The target is a YdhG-like domain-containing protein from the Bacteroidota/Chlorobiota group.

Target sequence: MKAMNKNSQVDEYLAKLAHPMTAEIEKVREIILSAHPGIEETIKWNSPTFLYKGNMASYFMNAKKHVSLMFHKGAFIRDKSGLLEGDGKEGRVAKFVTIDEIMHRKQDLENIVIEWVRMQDKK

Starting minibinder sequence: MLFSFKSKKDRRIFRRAIRKAKKGGYQFTAEESEYLENNMSEAEIMELFIELAKVDDEAAEAAQ

Predicted starting complex, target first:
């Protein structure tokens, strides 16, 4: 059983919000927290946010028909899979619609998290 | 200063969020969250989150 750094503040936030895609949000959350034991989570800017030696990604909770995970410095993450979308200078977004899609893209998401960890460890 | 936040209310919310982020951590109020949900695009929120994350990281480093 993989150790996960679940934060009860995030659990409470998701239970209270009752987002229509909570199951999908929880699946993405599980994948990210399980990808590396140093990944932490909290609530920032009224959004669940993942961190490893700095802010990595935050959910955009306004999206009601897909999971939207905004990587604040996603442009700098080496992503061979194409999961990270966007053409801005710094930010990228990963989007998911279904549990099946999330599980299909699980390795891609894990690789992105591990690359972030590698980047931050070199600092 | 961001073009995406031209309305007075948008700029006020952005400035308040940035001020609190410099102190280490910020939560939008329920009113602010409702406003953002109803009035800002995904792209505008991305720009806001990018800036908040930068300021928040800088504040955390300064507190080391």
């Amino acid at each position: 059983m993989k150790a996960m750094n679940k934060n009860s503040q995030v659990d409470e936030y998701l239970a209270k919000l009752a987002h229509p895609m909570t199951a999908e949000i929880e699946k993405v959350r599980e994948i990210i927290l399980s990808a590396h034991p140093g990944i932490e989570e909290t609530i920032k800017w009224n959004s669940p946010t993942f961190l490893y030696k700095g802010n990595m990604a935050s959910y955009f909770m306004n999206a009601k028909k897909h999971v939207s995970l905004m990587f604040h410095k996603g442009a700098f993450i080496r992503d061979k899979s194409g999961l990270l979308e966007g053409d801005g200078k710094e930010g990228r977004v990963a989007k998911f619609v279904t549990i099946d899609e999330i599980m299909h893209r699980k390795q891609d998401l894990e690789n992105i998290v591990i690359e972030w960890v590698r980047m931050q460890d070199k600092k | 200063m961001l073009f995406s936040f031209k309305s007075k209310k948008d700029r006020r919310i952005f400035r308040r969020a940035i001020r609190k982020a410099k102190k280490g951590g910020y939560q939008f109020t329920a009113e602010e969250s409702e406003y953002l949900e109803n009035n800002m695009s995904e792209a505008e929120i991305m720009e806001l989150f990018i800036e908040l994350a930068k300021v928040d990281d800088e504040a955390a480093e300064a507190a080391q």

None of these binders has been made or tested; all structures and binding effects are predictions.

## Trial 1

Three mutations enter the starting binder, the first reference: E to N at position 37, M to T at 46 and D to S at 57. In helix 2, E37 touches target N62 and forms a salt bridge with K64. In helix 3, M46 lies against target M70 and G91–V93, while D57 touches target G54 and hydrogen-bonds to N55. The predicted outcome for binding is a steep decline. No reliable pose emerges, and the mutations' effects cannot be separated.

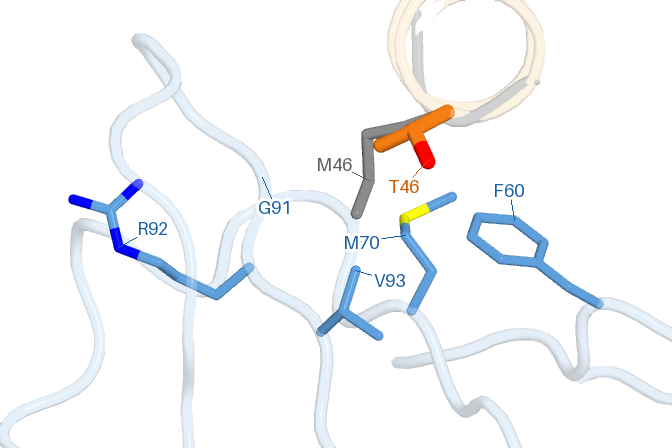
M (gray) to T (orange) at binder position 46, with target M70, G91, R92 and V93 in blue. In every panel, a dashed line is a polar contact in that particular model; some don't hold up in repeat predictions, and the text doesn't count them.

## Trial 2

D to S at position 57 is tried alone, removing an aspartate that hydrogen-bonds to both backbone and side chain of target N55. Through this mutation, predicted affinity falls sharply. S57 only grazes N55, and binder E42 loses target M70. Serine is probably too short to keep the bonds.

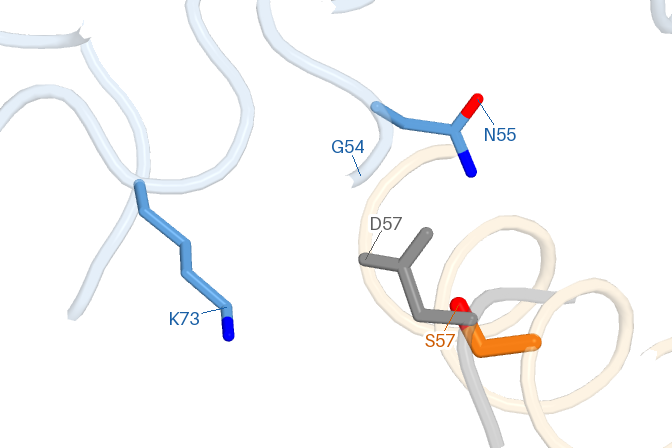
D to S at position 57, near target G54 and N55.

## Trial 3

The mutations are R to A at position 15, Y to F at 26 and I to V at 50. R15 in helix 1 has no stable contact, loop residue Y26 brushes target W45, and I50 in helix 3 meets target H72, E90 and G91. Introduced into the reference, they produce essentially no net change in predicted binding and are not kept. F26 rests on target W45 as binder F49 leaves it, and V50 retains target H72 and E90. These small shifts may offset one another.

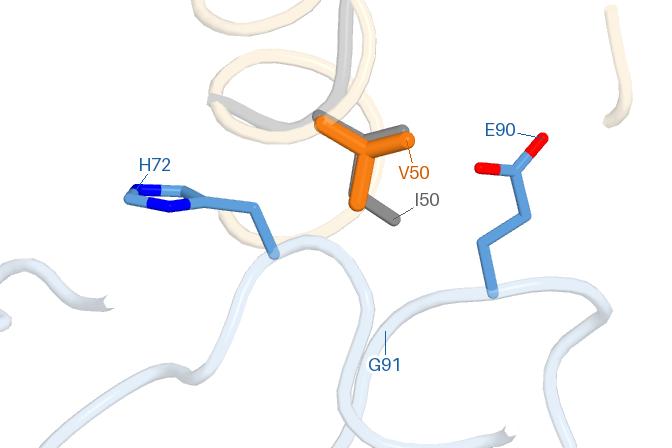
I to V at position 50, near target H72, E90 and G91.

## Trial 4

The binder changes from L to I at position 36, L to K at 52 and D to T at 56. The L36 backbone in helix 2 hydrogen-bonds to target N62. In helix 3, L52 and D56 touch target W45, and D56 also pairs with target K44 and hydrogen-bonds to N55. The computed outcome is a large decline, with no dependable pose. Losing an acid and adding a lysine near the positive K44 may contribute.

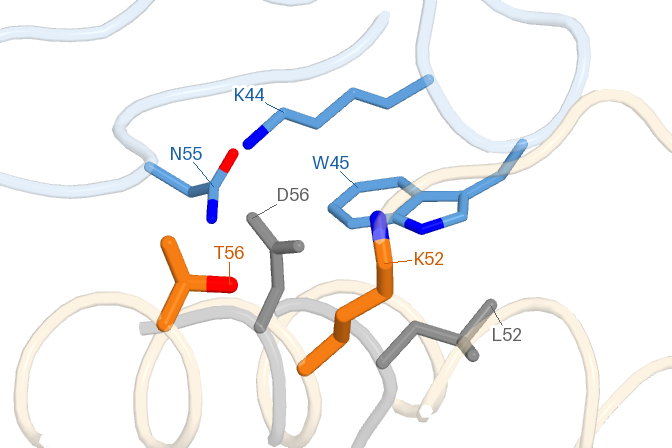
D to T at position 56 and L to K at 52, overlaid on the reference pose near target K44, W45 and N55.

## Trial 5

F to Y at position 49 adds a hydroxyl to a helix 3 ring lying against target W45, S47, S58 and M70. With this modification, predicted affinity holds about steady, and the reference stands. Y49 hydrogen-bonds to S47 but leaves W45, so the polar gain may balance the lost packing.

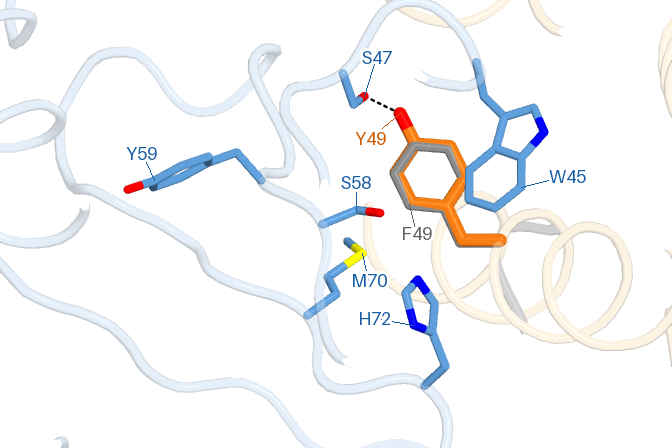
F to Y at position 49, near target W45, S47, S58 and M70.

## Trial 6

A to L at position 59 enlarges a helix 3 residue with no stable target contact. The mutation produces a gain in predicted binding, and this design becomes the reference. L59 makes no lasting contact either. Elsewhere, binder Y26 takes over from Q27 against target K44, and Q27 loses its hydrogen bonds to the target backbone. The contacts do not explain the gain, which may be indirect.

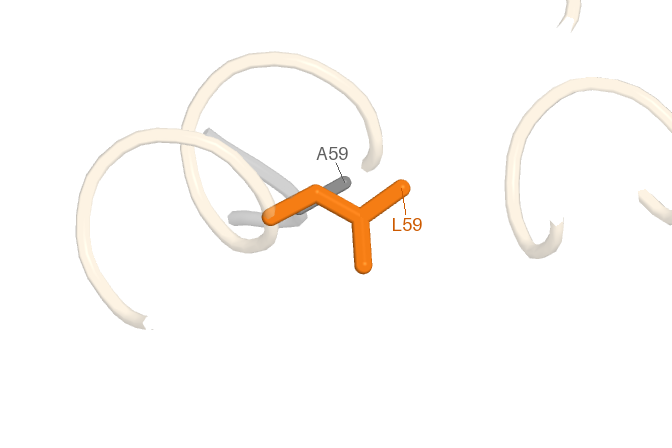
A to L at position 59, with no target residue close enough to draw.

## Trial 7

F to Y at position 49 returns, now alongside L59, with F49 still touching target W45, S47, S58 and M70. The predicted outcome is a decline. Y49 again trades W45 packing for a hydrogen bond to S47; the contacts do not show why this now costs more.

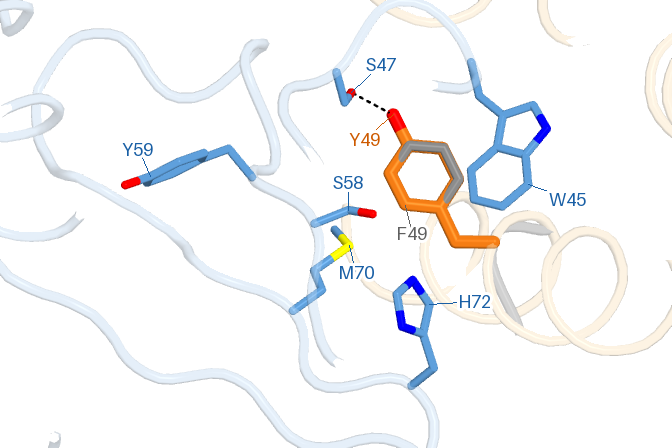
F to Y at position 49, beside target W45, S47, S58 and M70.

## Trial 8

The mutations are E to L at position 37, M to V at 46 and A to V at 53. E37 pairs with target K64, M46 spans target M70, G91 and R92, and A53 in helix 3 meets target W45, N55 and H72. Through these changes, modelled affinity falls steeply. L37 touches target F60–N62 without the salt bridge, V46 reaches only M70, and V53 keeps alanine's partners. Lost charge and reach are plausible causes, as is valine's low helix propensity.

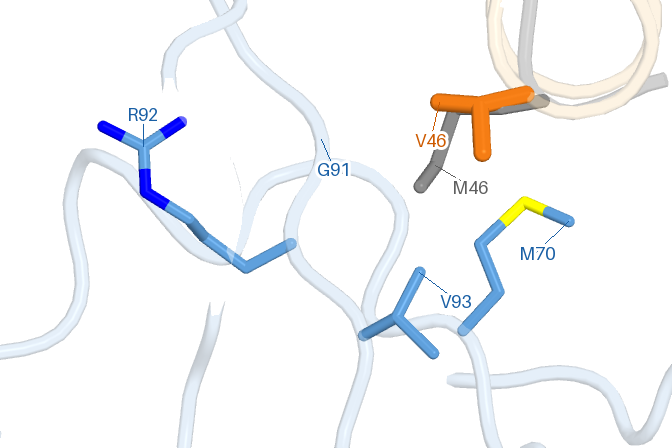
M to V at position 46, near target M70, G91 and R92.

## Trial 9

E to D at position 42 shortens a helix 3 acid that touches target F60 and M70, hydrogen-bonds to S68 and forms a salt bridge with K95. Introduced into the reference, it produces a large loss in predicted binding. D42 keeps only F60, while binder E37 loses target K64 and binder I45 loses target M70. The charge is unchanged, so length appears decisive.

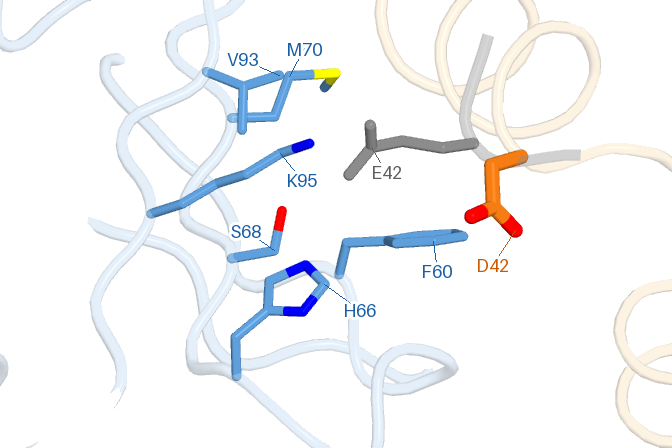
E to D at position 42, near target F60, S68, M70 and K95.

## Trial 10

Helix 3 changes from A to L at position 53, K to R at 54 and D to H at 57. A53 and D57 both contact target N55, and K54 forms a salt bridge with target E90. The expected outcome for binding is a large decline. The binder shifts: L53 adds target S58, R54 only skims E90, H57 loses the hydrogen bonds to N55, and binder E37 and E42 lose polar contacts. The larger side chains may push the helix out of place.

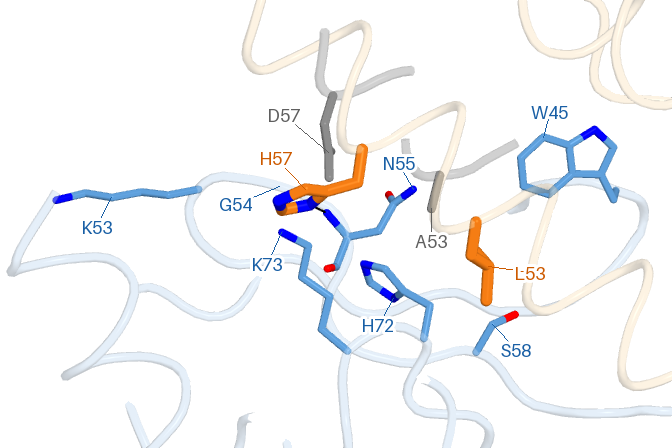
D to H at position 57 and A to L at 53, near target W45, G54, N55 and H72.

## Trial 11

I to T at position 50 replaces a hydrophobic residue resting on target H72 and E90. Through this mutation, predicted affinity falls. T50 keeps E90 but exchanges packing against H72 for a hydrogen bond to its backbone, apparently a poor substitute for nonpolar contact.

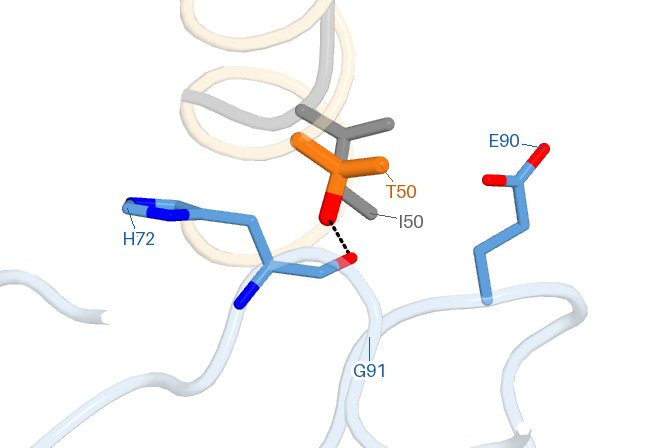
I to T at position 50, near target H72, E90 and G91.

## Trial 12

The mutations are E to K at position 37, E to G at 42 and L to I at 52. The glutamates pair with target K64 and K95, and L52 touches target W45. Together, the mutations produce a large loss in computed binding. K37 retains only target N62, G42 has no stable contact, and I52 stays on W45. Losing the salt bridges probably matters, and glycine may also loosen the helix.

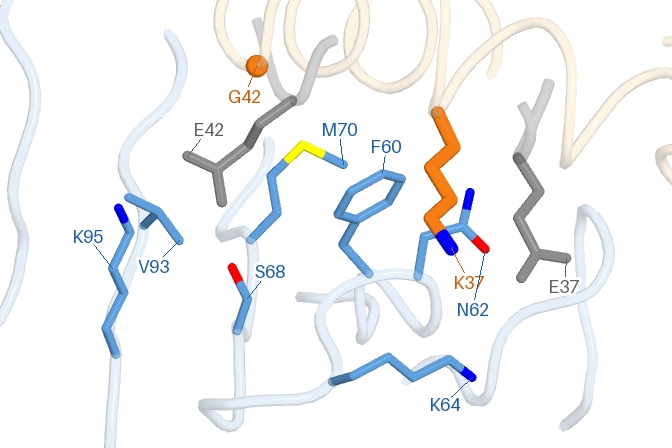
E to G at position 42 and E to K at 37, near target N62, K64, S68 and K95.

## Trial 13

The same partners of target K64, K95 and W45 change differently: E to R at position 37, E to D at 42 and L to K at 52. The predicted outcome is a steep decline, and the binder cannot be placed reliably. D42 could suffice, given trial 9, and R37 may repel target K64.

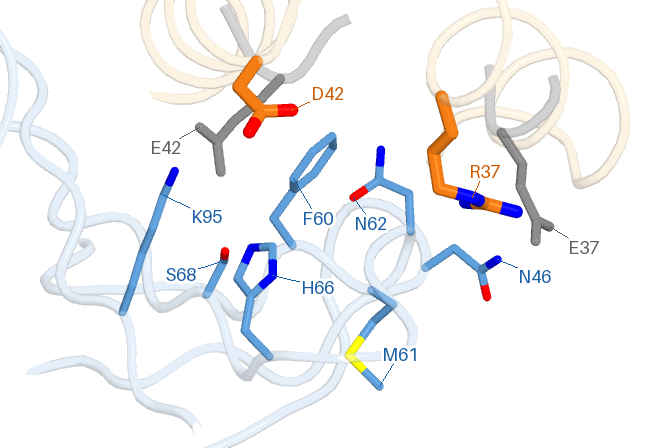
E to D at position 42 and E to R at 37, near target F60, N62, S68 and K95.

## Trial 14

The binder is modified through F to D at position 28, L to A at 52 and K to R at 54. Loop residue F28 joins L52 against target W45, while K54 pairs with target E90. Modelled affinity falls sharply. The pose is uncertain, but stripping hydrophobic cover from W45 is a plausible cause.

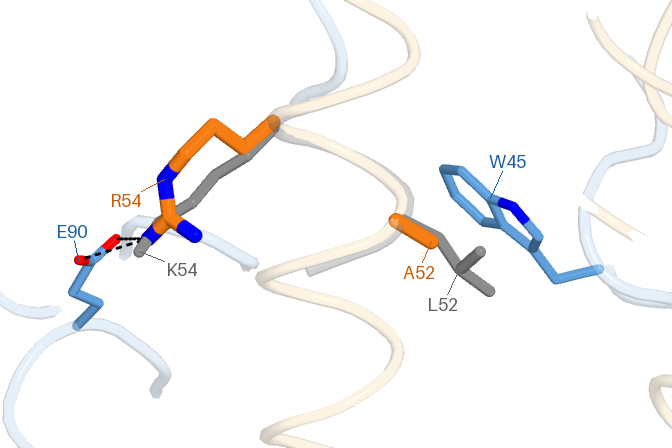
L to A at position 52 and K to R at 54, near target W45 and E90.

## Trial 15

The mutations are M to Q at position 40, F to W at 49 and I to N at 50. Loop residue M40 grazes target N62, F49 meets target W45, S47, S58 and M70, and I50 meets target H72 and E90. Introduced into the reference, they produce a large predicted loss. Q40 has no stable contact, W49 exchanges the serines for H72, and N50 hydrogen-bonds to H72 but leaves E90. Ring bulk and added polarity may both contribute.

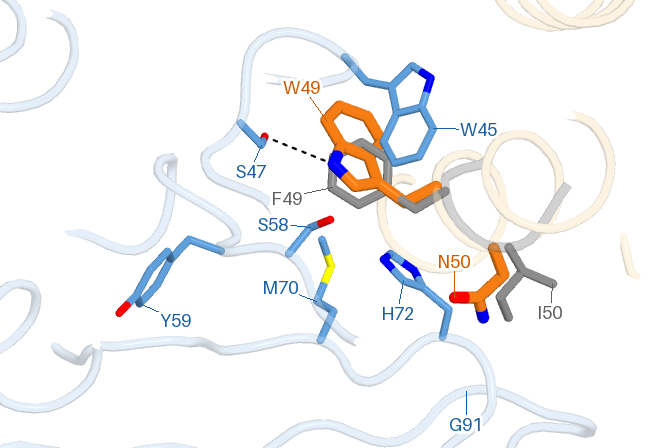
F to W at position 49 and I to N at 50, near target W45, M70 and H72.

## Trial 16

I to Q at position 50 puts an amide where isoleucine touches target H72 and E90. The computed outcome is a decline. Q50 hydrogen-bonds to the backbone of target E90 and G91 but leaves H72, and binder Q27 replaces Y26 against target K44 and W45. As with threonine, new hydrogen bonds seem not to repay lost packing.

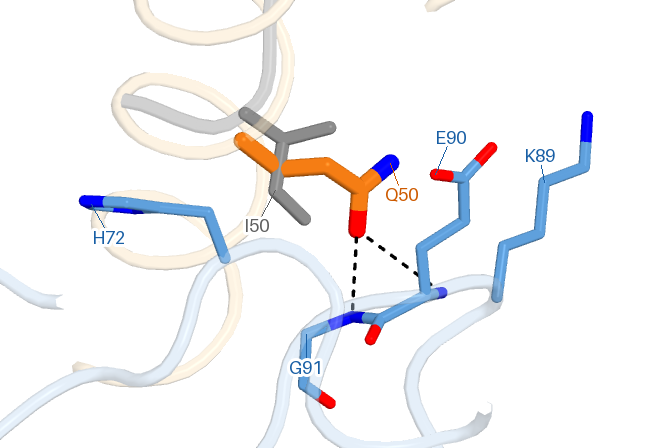
I to Q at position 50, near target H72, E90 and G91.

## Trial 17

F to W at position 28 enlarges a loop residue lying against target W45. Through this mutation, predicted affinity falls. W28 still touches W45, so the contacts offer no explanation; the larger ring may fit the loop less well.

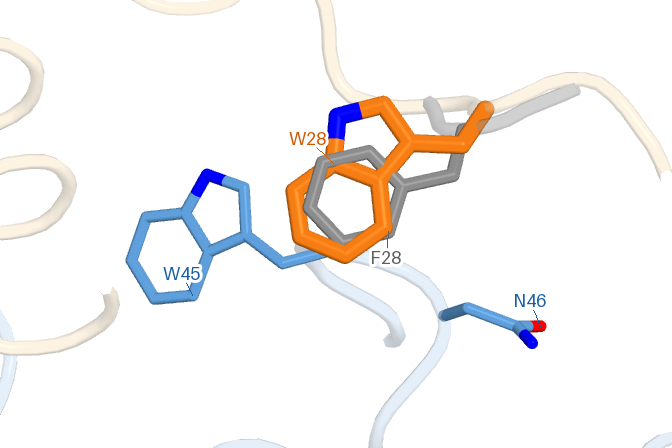
F to W at position 28, near target W45 and N46.

## Trial 18

The mutations are D to S at position 10, I to L at 45 and F to Y at 49. D10 in helix 1 has no stable contact, I45 in helix 3 touches target F60 and M70, and F49 meets target W45, S47, S58 and M70. Together they produce a gain in predicted binding and are kept.

S10 makes no lasting contact, and L45 retains only F60. Y49 now lies against target W45, F60 and M70, without its earlier bond to S47. Binder A17 and A21 also reach W45, although binder Y26 stops packing there and E42 loses target S68 and M70. L45 may let the tyrosine settle differently, but no single mutation can be credited.

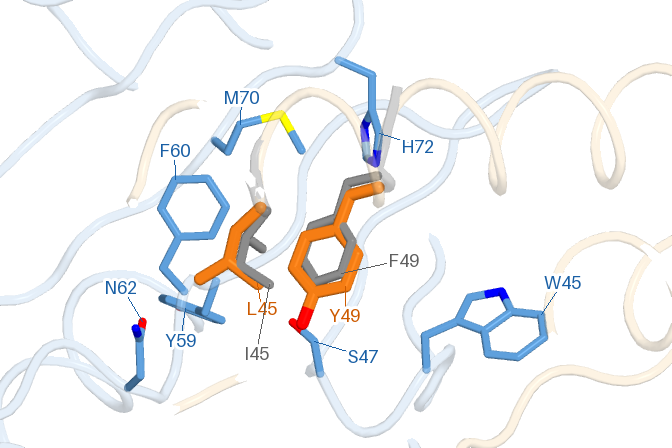
F to Y at position 49 and I to L at 45, near target W45, F60 and M70.

## Final design

The best design comes from trial 18. It carries S10, L45, Y49 and L59 and is predicted to bind far better than the start.

Final sequence: MLFSFKSKKSRRIFRRAIRKAKKGGYQFTAEESEYLENNMSEAELMELYIELAKVDDELAEAAQ

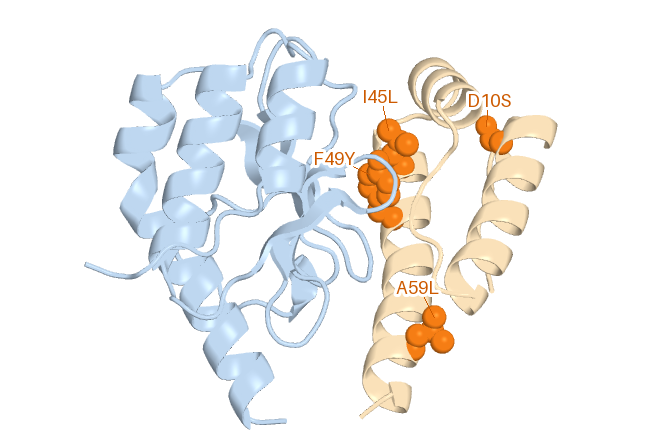
The final complex, with the target pale blue, the binder pale orange and side chains that differ from the start as orange spheres.

The predictions favor a hydrophobic center. Binder A17, A21, F28, Y49 and L52 surround target W45, while binder L45, M46 and Y49 cover target F60 and M70. Position 49 suits phenylalanine or, depending on the surrounding sequence, tyrosine. Position 50 prefers a nonpolar side chain against target H72, and leucine outperforms alanine at 59 without steady target contact.

Around this center, the predictions favor glutamate at 42, long enough to reach target K95, and aspartate at 57 to hydrogen-bond with target N55. Binder E37, M46, L52, A53, K54 and D56 also appear worth keeping, though they change only in combinations. The predictions argue against shortening the acids at 42 and 57, polar residues at 50 and tryptophan at 28, and more tentatively against crowding target N55 or placing charges in the hydrophobic cover of target W45.